The target is a YbjN domain-containing protein from Schaalia.

Target sequence: MGKFDNPPFWWGGEEPFVALPTVTYDRMRALLDEEELNYGVQESGELTFGFTPLMVWINIDDRTLRTTGVWRGSSTTEEDGATIRAFCHKVNSSQNFPKSYPQGDGSEDAPYIFVMEHSVPLTQGLNDEQLKDYFNATMGMFFGTIEDLEKELPHLVTWSEEE

Starting binder sequence: SLLRRLLKRRRYRFLFDDDDDDLDILEEWMPIMFAIIKSQRGSGDDGDDFAEEFLAFLEKLFKKLKKK

The predicted pose of the binder on its target:
């Protein structure tokens, strides 16, 4: 919550705003510990952790809680690049979440890849239930989205023994 | 919940895992990380911050692998 100066004289309320708790890296780490995830902490405080098909970053600043997911599949073929771009178009145009990006130029040094993001504003804070709901929803949508992509690009799924 | 079960089955430790398979997994992820870095490089905004965090992550991972 931003600075809120004394309410105007016409302000009829007797109760102050009840702000939800500030979202912090400490609280997010506690959630990850509860989920038994083994995560890294960057110098900035940004949190990172990985799953078999998906690497995830969590960034917190004053205004935004942002989670980024990167799919493990990649390709240097123009056909696969076109498929990824079309898939991003489909996701972004037919769903509210997650925001999806094609990246890479198809070279060996920068293959075509698929990236996702889901963010929420923090101006009012979040309680623990809301933070947990955000985390679970974000992970569910990331896994669900890459599951759909993997149906279109099964030949890029080289790790799938653990399905 | 279903998500919790997925996360528990896939307790994947990129940064602190002592598993001998770390090197194979890192090798697969390296081109992907470079694609992100190359795509974000020089944007001068949120993209540059993202690329710097990826580079820091890669540096930690290389240090871990070098020790092994």
């Amino acid at each position: 919550m931003g600075k809120f100066d004394n309410p105007p004289f016409w302000w009829g309320g007797e109760e102050p705003f009840v702000a939800l708790p500030t979202v912090t890296y400490d609280r997010m780490r506690a959630l990850l510990d509860e989920e038994e995830l083994n995560y890294g902490v960057q110098e900035s405080g940004e949190l990172t952790f990985g799953f078999t098909p998906l690497m995830v970053w969590i960034n917190i600043d004053d205004r935004t809680l942002r989670t980024t997911g990167v799919w493990r599949g990649s390709s240097t073929t123009e056909e696969d690049g076109a498929t990824i771009r079309a898939f991003c178009h489909k996701v972004n145009s037919s769903q509210n979440f997650p925001k999806s990006y094609p990246q890479g130029d198809g070279s060996e040094d920068a293959p075509y890849i698929f990236v996702m993001e889901h963010s929420v504003p923090l101006t009012q804070g979040l309680n623990d239930e809301q933070l947990k709901d955000y985390f679970n929803a974000t992970m569910g949508m990331f896994f669900g989205t890459i599951e759909d992509l993997e149906k279109e690009l099964p030949h890029l799924v080289t790790w799938s023994e653990e399905e | 919940s279903l998500l919790r079960r997925l996360l528990k089955r896939r307790r994947y430790r990129f940064l602190f895992d002592d598993d001998d398979d770390d090197l194979d997994i890192l090798e697969e992820w390296m081109p992907i990380m470079f694609a992100i870095i190359k795509s974000q490089r020089g944007s001068g905004d949120d993209g540059d911050d993202f690329a710097e965090e990826f580079l820091a992550f890669l540096e930690k991972l290389f240090k871990k692998l070098k020790k092994k």

All structures and effects are computed rather than measured, and each effect reflects how a structure prediction model rates the interface.

## Trial 1

The combination E28L, K38E, Q40K and E53L scores below its parent, the starting design, and is dropped. Neither sequence docks in a reliable orientation, so contacts cannot explain the decline.

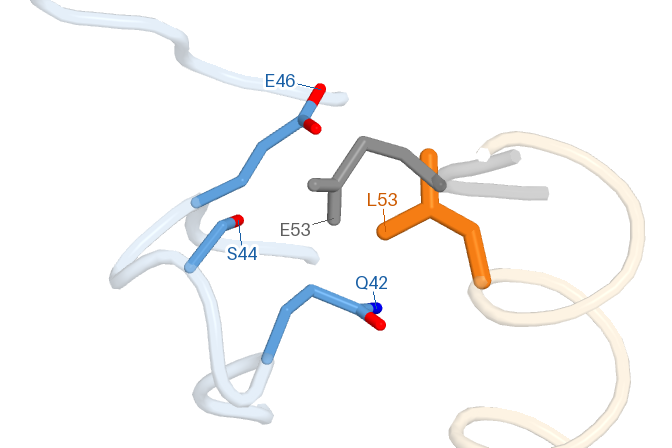
E53L near target Q42, S44 and E46, with the old side chain gray, the new one orange and target residues blue. Here and below, any dashes link polar atoms that lie close in one sampled model; only those that persist from model to model count as bonds in the text.

## Trial 2

L15M has an essentially neutral predicted effect, and the parent stays. Exchanging one hydrophobic loop residue for another leaves the binder's placement unresolved.

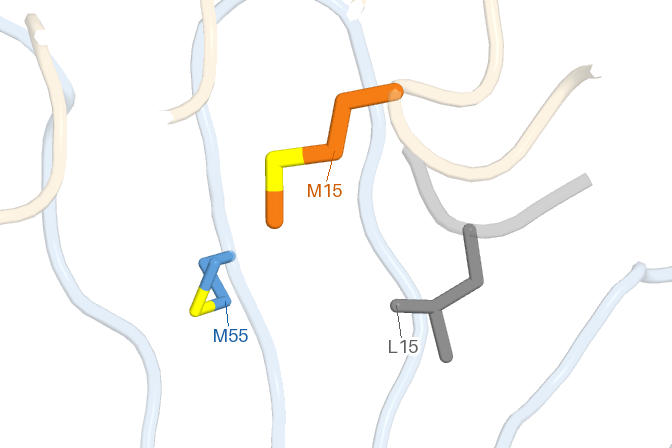
L15M near target M55, with the old binder overlaid on the new pose.

## Trial 3

R11F with S39L is predicted to weaken binding and is not kept. Both replace polar side chains with hydrophobic ones, but neither design is placed well enough to suggest a cause.

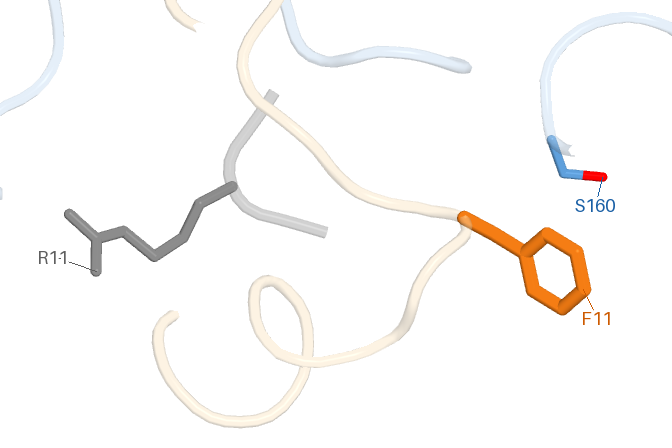
R11F near target S160, with the old binder overlaid on the new pose.

## Trial 4

R11H scores about level with the parent, which is retained. The new loop histidine grazes target E162, a marginal contact with no evident benefit.

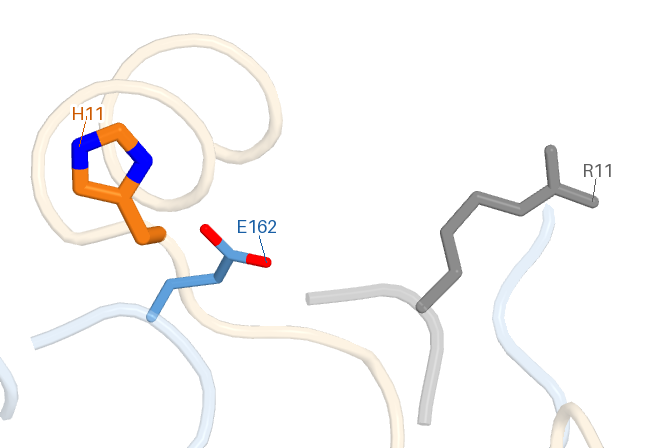
R11H near target E162, with the old binder overlaid on the new pose.

## Trial 5

For L3M, L7F, A35V and E53M together, the predicted effect is negligible, and none is adopted. The mutations span all three binder helices, yet the docking remains uncertain.

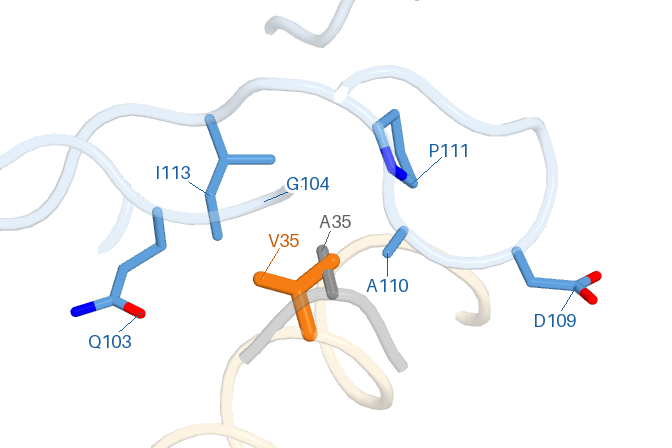
A35V near target Q103, A110, P111 and I113.

## Trial 6

L3Y with R13H scores above the parent and replaces it. Where there was no dependable binding mode, binder Y3 in helix 1 now lies against target M139 and F143, while loop residue H13 brushes target G50. An aromatic ring plausibly suits this hydrophobic patch, although the two mutations are not tested separately.

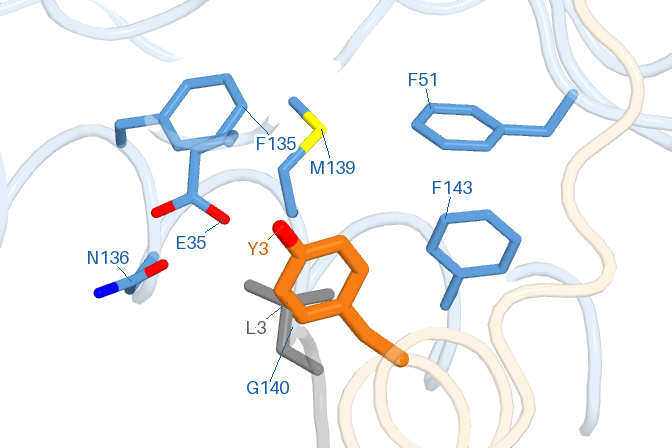
L3Y near target E35, F135, M139 and F143.

## Trial 7

W29F is predicted to strengthen binding and is carried forward. The phenylalanine in helix 2 meets the same target residues as the tryptophan: L54, M55, V70, W71 and R72. Elsewhere, binder Y3 and R4 gain hydrogen bonds to target E35, though Y3 leaves target F143 and binder K38 loses its salt bridge to target D109. The smaller ring may let the whole binder settle more favorably.

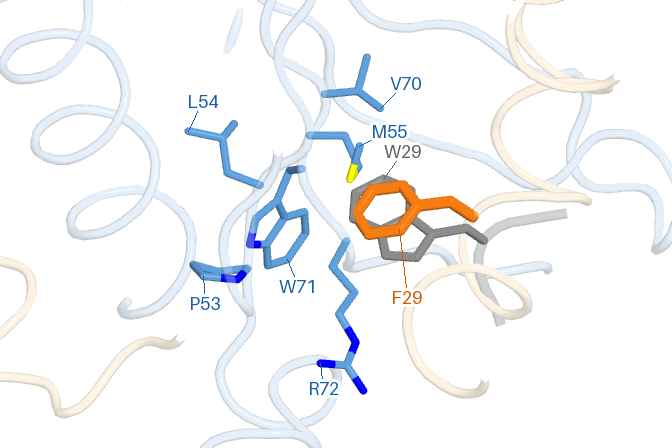
W29F near target L54, M55, V70, W71 and R72.

## Trial 8

R11N, D17L, E28Q and I36Y have a negative predicted effect as a set, so the parent stands. Binder position 28 trades a salt bridge with target R72 for a hydrogen bond. In helix 2, binder Y36 reaches target W57 but gives up V70 and I113, suggesting that the ring fits this site less well than an aliphatic chain. The two loop positions lose only faint contacts.

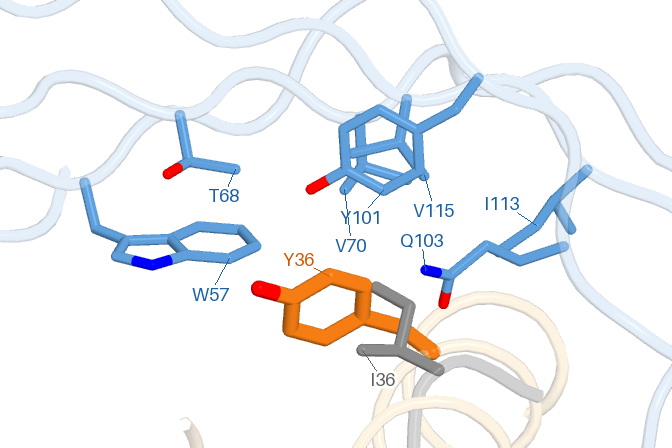
I36Y near target W57, V70, Q103, I113 and V115.

## Trial 9

The variant carrying Y3I, E28D, F50Q and F54V scores below the parent and is discarded. Binder I3 still touches target M139 but lacks the tyrosine's hydrogen bond to E35 and its contact with F135. In helix 3, binder Q50 only skims target E46 and W57, where phenylalanine rested on W57 and T68, and binder V54 loses steady contact altogether. Binder D28 preserves the salt bridge to target R72, so removing three aromatic rings at once is the likelier cost.

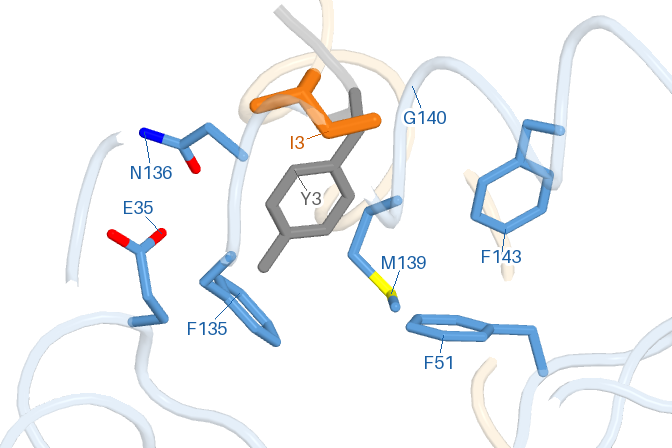
Y3I near target E35, F135, M139 and F143.

## Trial 10

R11K, F14A, M33F and F54V together have a large positive predicted effect, giving a new parent. In helix 2, binder F33 covers target M55 as well as the W57 that methionine touched. Binder V54 keeps only W57 of its former partners, target T48, M55 and W57. In the loop, binder A14 retains target F51 but not L37, K11 has no steady partner, and Y12 gains hydrogen bonds to target E150 and W159.

F54V also appears in the rejected set of trial 9, so its value may depend on context. Binder F33 could fill space that F54 vacates, but no mutation is isolated.

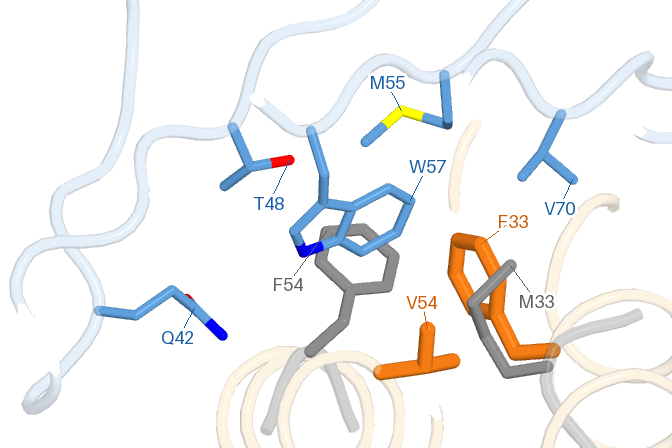
F54V and M33F near target T48, M55 and W57.

## Trial 11

With L15P, D46T, E53K and F57Y, the design scores far below the parent and is set aside. Proline has no amide hydrogen, and binder position 15 loses its backbone hydrogen bond with target G50. Binder Y12 also loses target T52, P53 and E150, suggesting a displaced loop. Binder T46 forfeits a salt bridge to target R66, while Y57 keeps the phenylalanine's partners. Binder K53 replaces side-chain hydrogen bonds to target Q42 and S44 with a salt bridge to E46, which does not rescue the set.

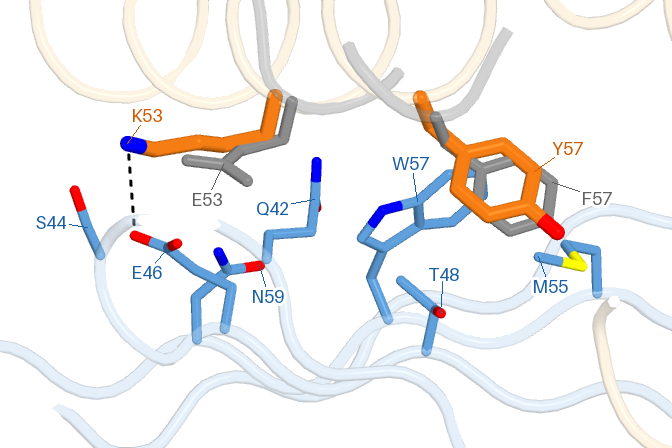
E53K and F57Y near target Q42, E46, M55 and W57.

## Trial 12

R4H, L7W, F29I and E53N are jointly predicted to weaken binding sharply, and the parent is kept. Binder H4 loses arginine's salt bridge and hydrogen bond to target E35. Binder I29 holds target M55 but not L54 or R72, and N53 bonds to target E46 instead of Q42 and S44. Binder W7 adds target F135 and M139, yet binder R9 and R10 lose salt bridges to target E147 and E150. The bulkier ring may shift helix 1 away from its acidic partners.

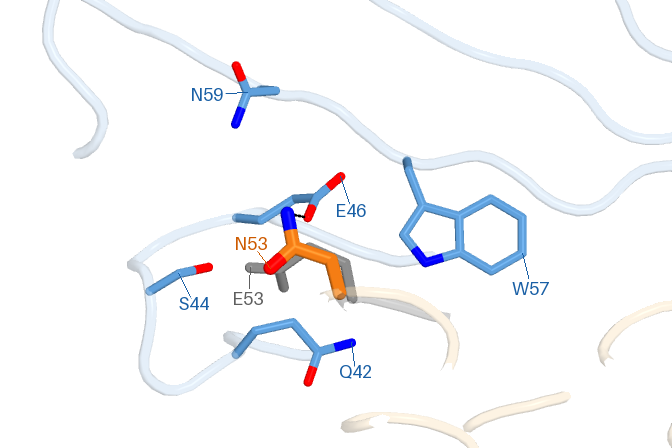
E53N near target Q42, S44 and E46.

## Trial 13

The predicted effect of R10G, Y12H, F33D and F34L is strongly negative, and all are dropped. The binder no longer has a well-defined position. In the parent, binder R10 pairs with target E150, Y12 contacts target T52, P53, E150 and W159, and F33 covers target M55 and W57, whereas F34 is peripheral. Losing those anchors and introducing a charge at a hydrophobic site could each contribute.

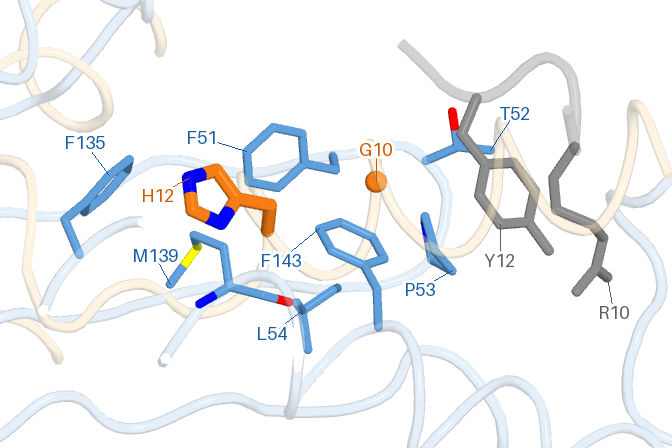
Y12H and R10G near target F51, T52, P53 and F143, with the variant overlaid on the earlier design's pose.

## Trial 14

L2Y, I36L, E53S and A56E score above the parent and are all adopted. In helix 3, binder S53 hydrogen-bonds to target Q42, E46 and W57, giving up S44 but removing a negative charge from beside E46. Binder E56, where alanine only grazed target Q42, bonds to the target E43 backbone despite their like charges. Binder Y2 sits more fully on target G140, and L36 keeps target V70 and I113 while releasing V115.

Charge relief alone is an incomplete explanation, since the rejected sets with leucine, lysine or asparagine at binder position 53 also remove the acid. Serine's small hydroxyl side chain may fit better, though the gain belongs to the group.

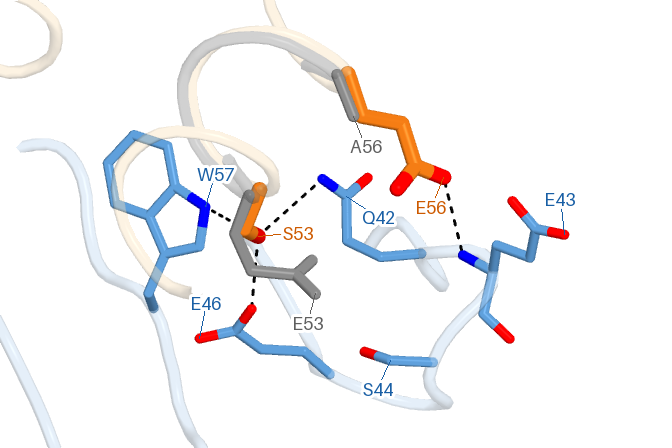
E53S and A56E near target Q42, E43, E46 and W57.

## Trial 15

K38R leaves predicted binding about unchanged and is not taken forward. Like lysine, the helix 2 arginine pairs with target D105 and touches A110, but it misses the salt bridge to D109. Either cation seems adequate beside this acidic loop.

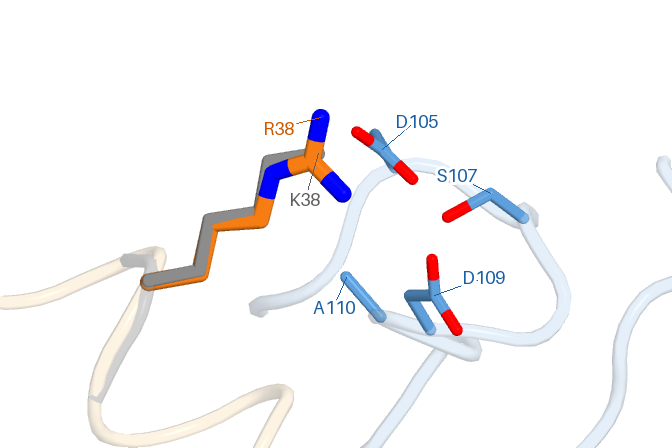
K38R near target D105, D109 and A110.

## Trial 16

Y12T, L26V, F29Y and F57S put the score far below that of the parent, which remains in place. Binder T12 loses the tyrosine's packing and hydrogen bonds, V26 no longer reaches target M55, and Y29 loses target L54. Binder S57 hydrogen-bonds to target Q42 and W57 in place of a ring spanning T48, M55 and W57. The new polar contacts probably cannot replace so much buried hydrophobic surface.

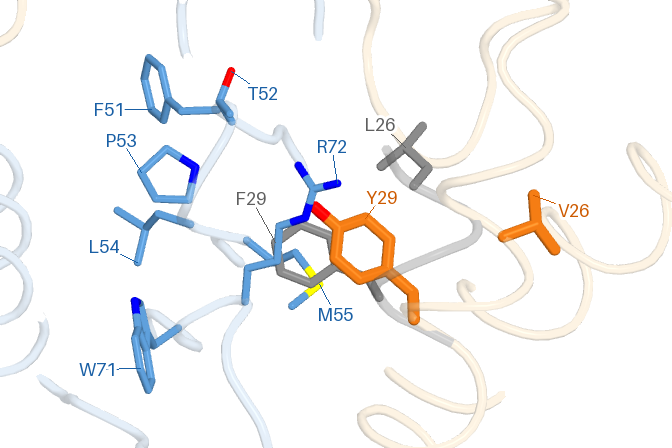
F29Y and L26V near target L54, M55, W71 and R72.

## Trial 17

D17E with I25L is predicted to weaken binding, and neither is retained. The longer acid in the binder loop loses its hydrogen bond to target N38 and only brushes G40 and T48. In helix 2, binder L25 keeps target R72 and adds T52. The lost bond is a plausible cause, but the leucine cannot be ruled out.

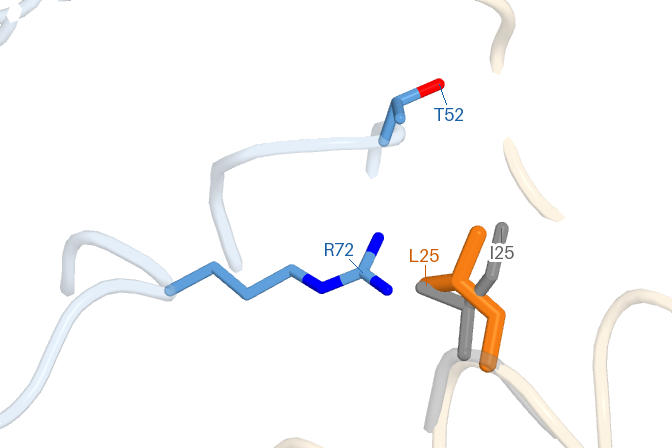
I25L near target T52 and R72.

## Final design

The best design overall comes from trial 14 and accumulates the mutations of trials 6, 7, 10 and 14. It scores far above the start and has a confidently predicted interface.

Final binder sequence: SYYRRLLKRRKYHALFDDDDDDLDILEEFMPIFFALIKSQRGSGDDGDDFAESVLEFLEKLFKKLKKK

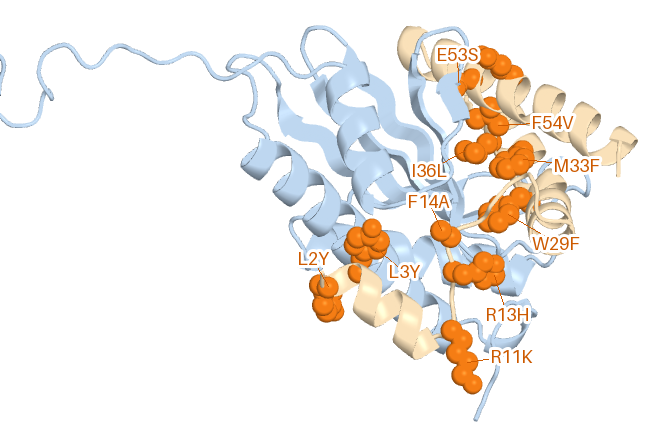
The final complex, with the target pale blue, the binder pale orange and side chains that differ from the start as orange spheres.

## What the predictions favor

Because most mutations come in groups, these preferences are largely inferred. At the center, the predictions favor hydrophobic coverage of target L54, M55 and W57 by binder L26, F29, F33, F50 and F57. Phenylalanine over tryptophan at position 29 is the only gain isolated to one mutation. Aliphatic side chains at binder positions 32 and 36 suit target V70 and I113.

In helix 1, binder Y3 offers a ring to target F135, M139 and F143 and a hydroxyl to E35, while arginines at 4, 9 and 10 complement target E35, E147 and E150. The binder loop is favored with tyrosine at 12, backbone pairing from 13 and 15 to target T52 and G50, and possibly the short acid at 17. At the edges, the favored binder residues are an acid at 28 for target R72, a cation at 38 for target D105, and serine at 53 for target Q42, E46 and W57.

The predictions argue against sets that put polar residues at binder positions 33, 50 or 57, proline at 15 or larger rings at 7 or 36, or that remove the tyrosines at 3 and 12 or the arginines at 4 and 10.